The target is coenzyme PQQ synthesis protein D (PqqD) from Intrasporangiaceae, or possibly one domain of it: MKVQRWEATDELLRDGEAAILIRGNVVRLTELSTVIYLLTDRAIDVRDLADQLESRFGVPTDDSTLRKTNDAVAELIRYGILRRA

The starting binder is a nanobody, numbered sequentially along its chain: QVQLVESGGGLVQAGGSLRLSCAASGRTSSIYAMGWFRQAPGKEREIVGAISWLSGRTYYADSVRGRVTISRDYAQNTVYLQMNSLKPEDTAVYYCAAHTSAVNFDPLSEGSYDYWGQGTQVTVSS

Co-folded model of the target and the binder:
Amino acid sequence: MKVQRWEATDELLRDGEAAILIRGNVVRLTELSTVIYLLTDRAIDVRDLADQLESRFGVPTDDSTLRKTNDAVAELIRYGILRRA
Amino acid sequence: QVQLVESGGGLVQAGGSLRLSCAASGRTSSIYAMGWFRQAPGKEREIVGAISWLSGRTYYADSVRGRVTISRDYAQNTVYLQMNSLKPEDTAVYYCAAHTSAVNFDPLSEGSYDYWGQGTQVTVSS
């Protein structure tokens, strides 16, 4: 599955955590979701996204990061922040 | 479906130190951050601090700055609260909490946490 972020009306990034303005709402992202948001300016496969997150955070290669990435992506799609591409 | 269990509470002399633990189980892959809160008798529950799960970045309330340290064991799904230079006013029930949403993160706000442990009592004698 490939995903890509929607264009936000505005963004504020502070200390690795983003707040985005989308559809008149301010949404504050977790640290993980901020990195997902930054990496999805172009369409990316979720498996490749998880690999980049593992590298960035220096965590063990296992199914835990892929599960966490899939869950975060699904939630961000429900919030209208990401879309399937 | 996250369960949180605190441990390590007890009676300690003023000026002493104590380390609390919080073990997470269940769907731990949903945890994006963990927080420590406390509630003294007759007072509202207040933030102590928090830790982001992947990076280990920490956040502290001003009231505890310099006396507490939050850390985590990534592999054991466990977060710790190290408290030093304890005072009688630190007497409280200490709670572990988890933020399990990819959004609406405010590490120092009680409303940001959706799973809670049952708490562990810390009593600091003078």

The site on PqqD includes a strand from Val26 to Leu29, the nearby Asp15, Glu17 and Thr30, and helical surfaces carrying Glu31, Leu32, Phe57 and the stretch from Ser64 to Tyr79. All structures here are modeled, and every verdict on binding is a prediction from those models, not a measurement.

The first design makes S55G in CDR2, and the mutation is predicted to be harmless. Ser55 hydrogen-bonds to target Glu31 and lies against target Phe57. Glycine gives up the packing but reaches Glu31 through its backbone, and binder Ser52 picks up a bond to the same glutamate, which may compensate. The starting sequence remains the working design.

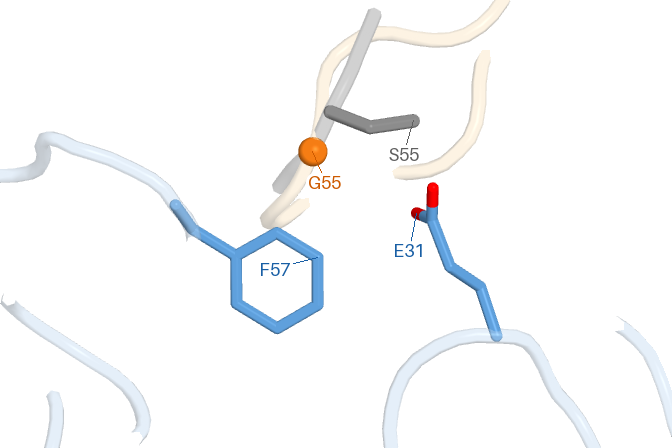
S55G beside target Glu31 and Phe57, with the old side chain gray, the new one orange and target residues blue. These views use one predicted model apiece and draw its polar contacts as dashes; the text follows the consensus of the predictions, so the two can differ.

Combining R27L in CDR1 with S55N has a negative predicted effect. Arg27 forms a salt bridge with target Asp71, whereas leucine only grazes target Arg67. Asn55 still bonds to target Glu31 but leaves Phe57. Either mutation could be responsible, and neither is kept.

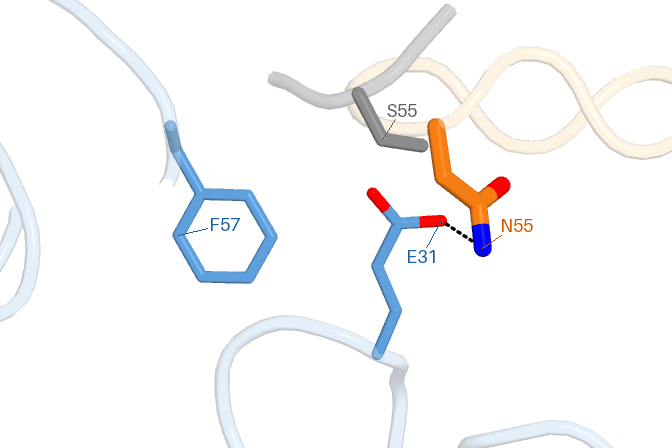
S55N with target Glu31 and Phe57.

V103I, in CDR3, leaves predicted binding about where it was. Isoleucine rests on target Val27 and Tyr79 just as valine does, while binder Asn104 loses its hydrogen bond to that tyrosine. The extra carbon seems to buy nothing, so valine stays.

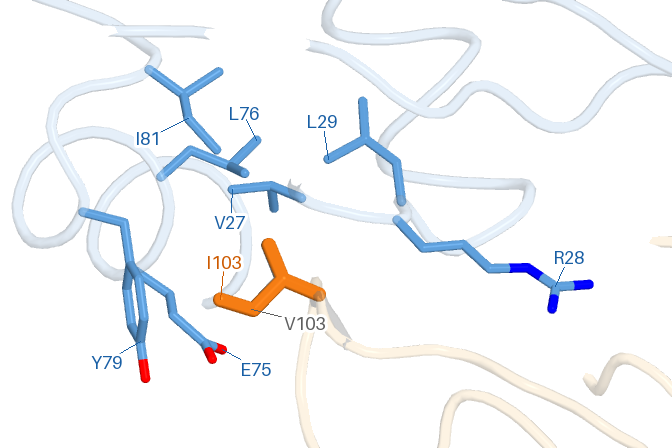
V103I among target Val27, Arg28, Leu29, Glu75, Leu76 and Tyr79.

The predicted effect of S29D in CDR1 is neutral. Aspartate turns serine's packing against target Arg67 into a salt bridge and keeps the backbone bond to target Lys68. Meanwhile binder Arg57 loses its pairing with target Glu17, perhaps canceling the gain. The mutation is set aside.

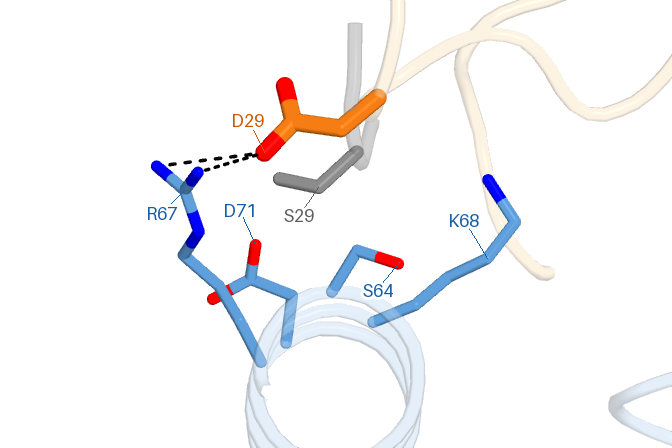
S29D near target Ser64, Arg67, Lys68 and Asp71.

With L54D in CDR2 and L108G in CDR3, the nanobody is expected to be a stronger binder. Leu54 sits on target Leu32 and Phe57; aspartate keeps those contacts and adds a salt bridge to target Lys68. Binder Arg57 also trades its salt bridge with target Asp15 for one with Glu31. Position 108 has no lasting contact as either residue, so the pairing with Lys68 is the more obvious explanation, though the two mutations are not separated. Both enter the working design.

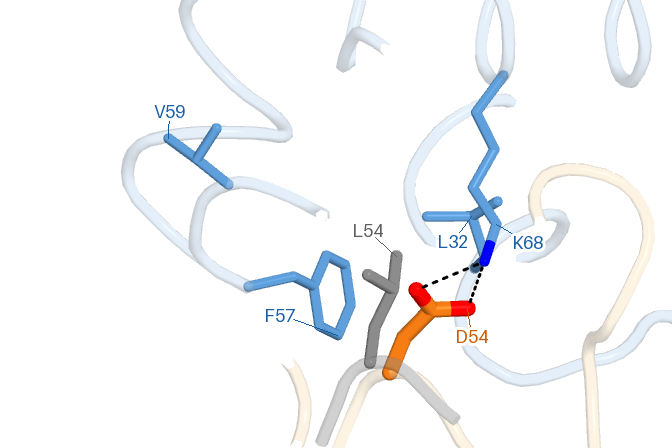
L54D with target Leu32, Phe57, Val59 and Lys68.

Y32W in CDR1 together with A102Y in CDR3 is predicted to be very harmful. The model can no longer place the nanobody with confidence, so there are no new contacts to read. Beforehand, Tyr32 lies on target Thr30, Leu32 and Lys68. Ala102 nestles against target Ala72 and Glu75, its backbone bonding to Thr30, Ser33 and Glu75. There is plausibly no room for added bulk at one or both positions, and the pair is dropped.

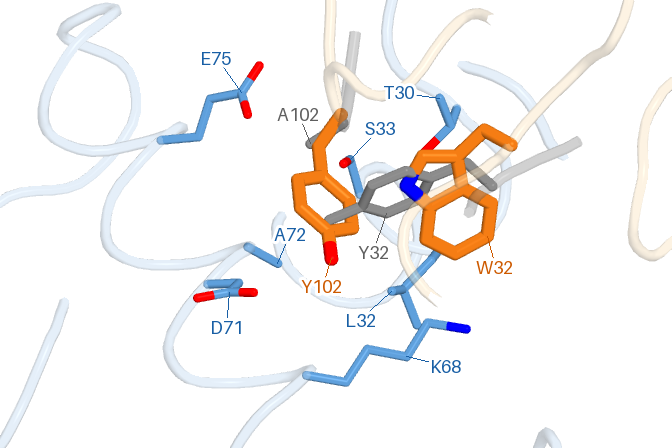
A102Y and Y32W amid target Thr30, Leu32, Ser33, Lys68, Ala72 and Glu75.

S55D is expected to give a weaker binder. Serine's hydrogen bond to target Glu31 is replaced by one carboxylate pressed against another. That repulsion probably outweighs the renewed packing on target Phe57, and serine is retained.

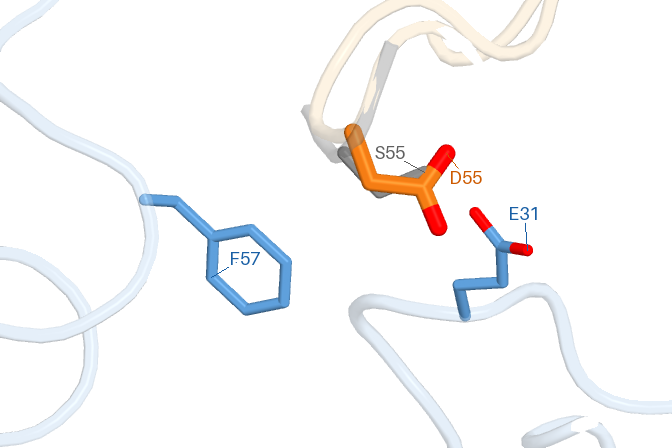
S55D next to target Glu31 and Phe57.

For S29Y, the predicted effect is positive. In the working design, Ser29 touches and hydrogen-bonds to target Asp63. Tyrosine instead spreads across target Ser64, Arg67 and Lys68. Arginine and lysine have long aliphatic stems that make a good bed for a ring, which may account for the gain. Tyr29 is carried forward.

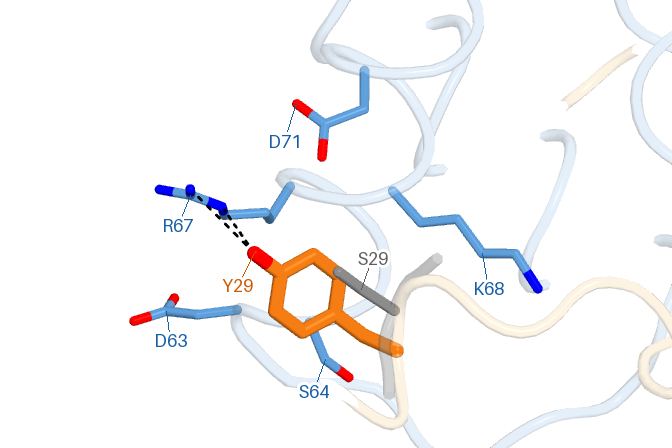
S29Y with target Asp63, Ser64, Arg67, Lys68 and Asp71.

S52D, in CDR2, is predicted to be helpful. Serine's hydrogen bond to target Glu31 disappears, and the aspartate packs on that residue with its charge close to both Glu31 and target Glu17. Binder Ser55 also settles against Glu31. Such crowding of acids would ordinarily be unfavorable, and the contacts don't really explain the result. Asp52 joins the working design.

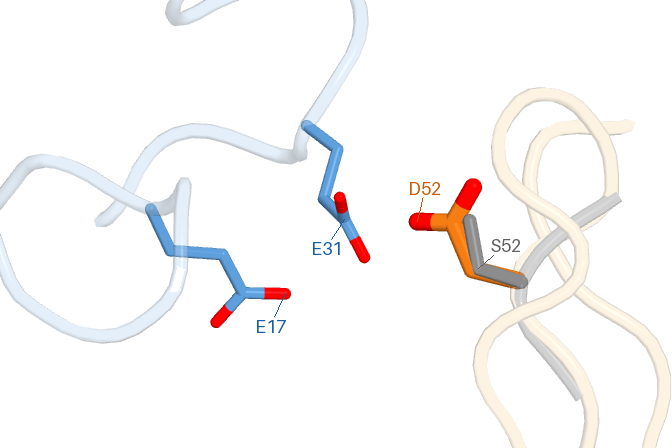
S52D beside target Glu17 and Glu31.

Making D54V and F105V together has a negative predicted effect. Val54 still touches target Leu32 and Phe57 but cannot pair with Lys68. In CDR3, Val105 preserves phenylalanine's backbone bond to target Arg28 and adds packing on Thr30. The lost salt bridge is the likelier cause, consistent with the earlier L54D design, but again it is not tested alone. Neither mutation is adopted.

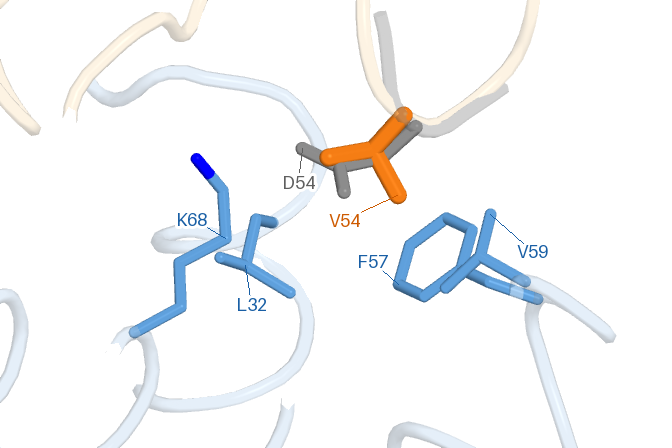
D54V with target Leu32, Phe57, Val59 and Lys68.

F105H makes little predicted difference. Both phenylalanine and histidine hold target Arg28 through the backbone, so the nature of the ring seems to matter little. Phe105 stays.

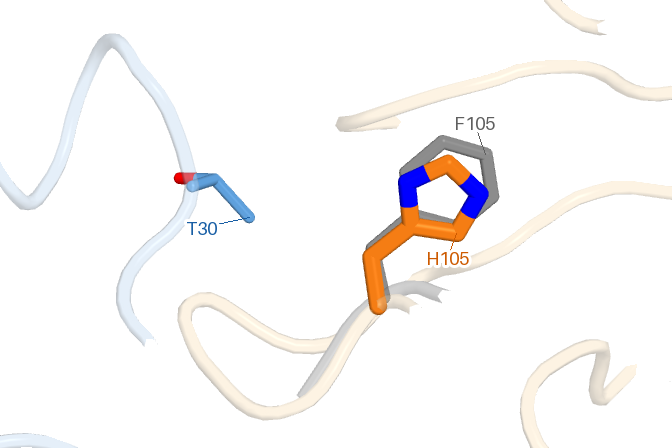
F105H near target Thr30.

Y29D is predicted to be harmless. The ring's packing on target Ser64 and Arg67 gives way to a salt bridge with Arg67, and binder Tyr59 gains a hydrogen bond to target Glu17. Packing and charge pairing look comparable here, although aspartate was no better than serine in the starting sequence, so the surrounding residues may matter. The working design keeps tyrosine.

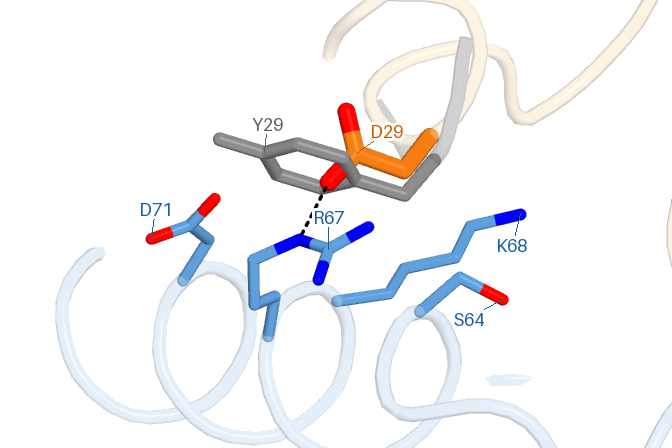
Y29D alongside target Ser64, Arg67, Lys68 and Asp71.

A design with Y32M and, in CDR2, R57Q is expected to bind about as well as the working design. Methionine stays on target Lys68 and exchanges Thr30 for Leu32. Glutamine only brushes target Asp15 and Glu31, where arginine had a hydrogen bond to the backbone of the former and a salt bridge with the latter. Either those bonds are worth less than they look or the methionine offsets their loss. Both mutations are left behind.

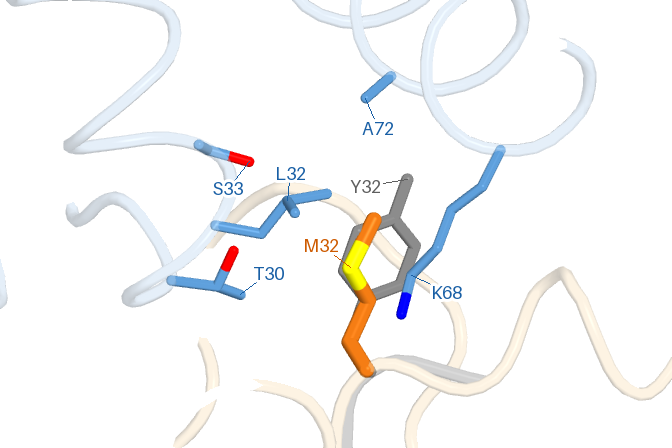
Y32M with target Thr30, Leu32, Ser33, Lys68 and Ala72.

Pairing Y32L with S55K is expected to make a much weaker binder. Leucine keeps only target Lys68 of tyrosine's partners. Lys55 lies on target Glu31 and Phe57, losing serine's hydrogen bond without forming a salt bridge in return. Binder Ile31 also loses its backbone bond to Lys68, and binder Asp54 comes off target Leu32. The disturbance thus spans CDR1 and CDR2 and cannot be assigned to one mutation. The working design is unchanged.

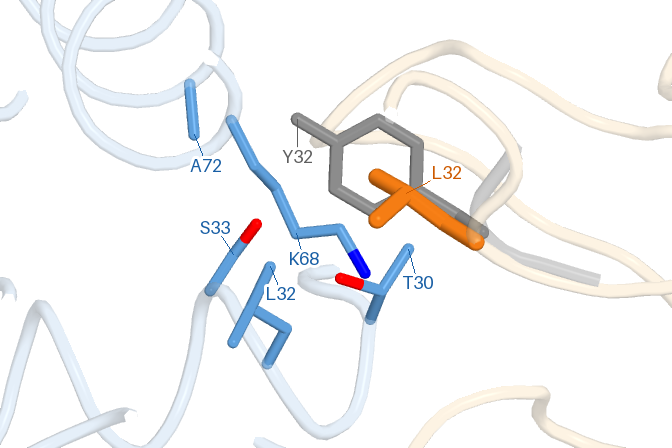
Y32L among target Thr30, Leu32, Ser33, Lys68 and Ala72.

The predicted effect of R27Y is negligible. Tyrosine replaces the salt bridge to target Asp71 with a hydrogen bond and leans on target Arg67. Unlike the leucine tried earlier, it still offers Asp71 a donor, which may be what this position needs. Arg27 is kept.

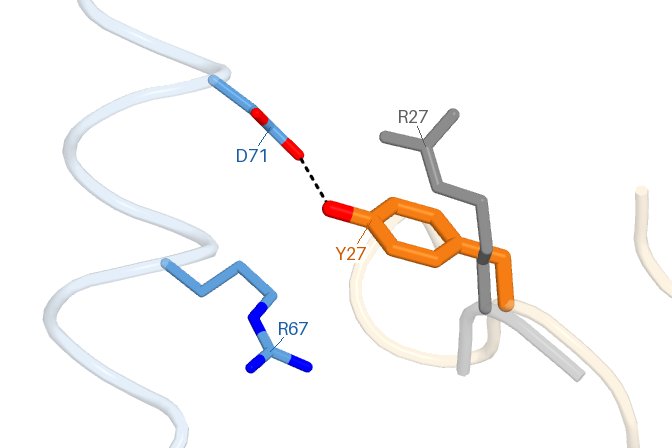
R27Y with target Arg67 and Asp71.

I31V, in CDR1, is predicted to be neither helpful nor harmful. Both residues reach target Lys68 through the backbone, a bond that should survive trimming the side chain. Isoleucine remains.

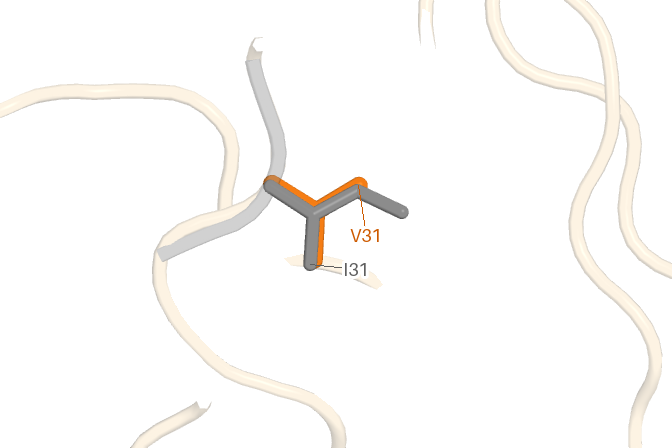
I31V, with no target residue close enough to be drawn.

The best design overall carries S29Y, S52D, L54D and L108G. It has a confidently modeled interface and is expected to be a much stronger binder than the starting nanobody: QVQLVESGGGLVQAGGSLRLSCAASGRTYSIYAMGWFRQAPGKEREIVGAIDWDSGRTYYADSVRGRVTISRDYAQNTVYLQMNSLKPEDTAVYYCAAHTSAVNFDPGSEGSYDYWGQGTQVTVSS

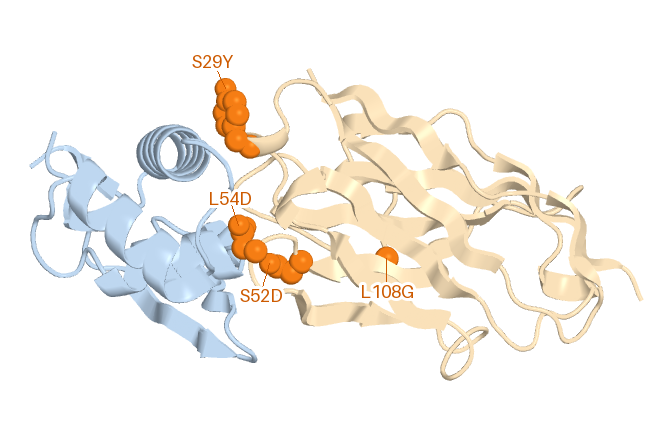
The final complex, target in pale blue and binder in pale orange, with side chains that differ from the start as orange spheres.

Against this target, the predictions favor a CDR3 whose backbone bonds to target Arg28, Thr30, Ser33 and Glu75. The best design does this with a small Ala102, flanked by Ser101 bonding to Glu75 and Val103 on the target's Val27 and Tyr79, where isoleucine also serves. In CDR1, they favor tyrosine at 29 against target Arg67, with aspartate comparable in the final background, and a hydrogen-bond donor at 27 for target Asp71. Binder positions 31 and 105 work through the backbone and accept modest changes.

In CDR2, the preferred combination is aspartate at 54 to meet target Lys68, a small neutral residue at 55 beside target Glu31, and, for unclear reasons, aspartate at 52. The predictions argue against an acid at 55. From paired mutations only, they also warn against asparagine or lysine at 55, leucine at 27 or 32, losing the charge at 54, and enlarging 32 and 102 together.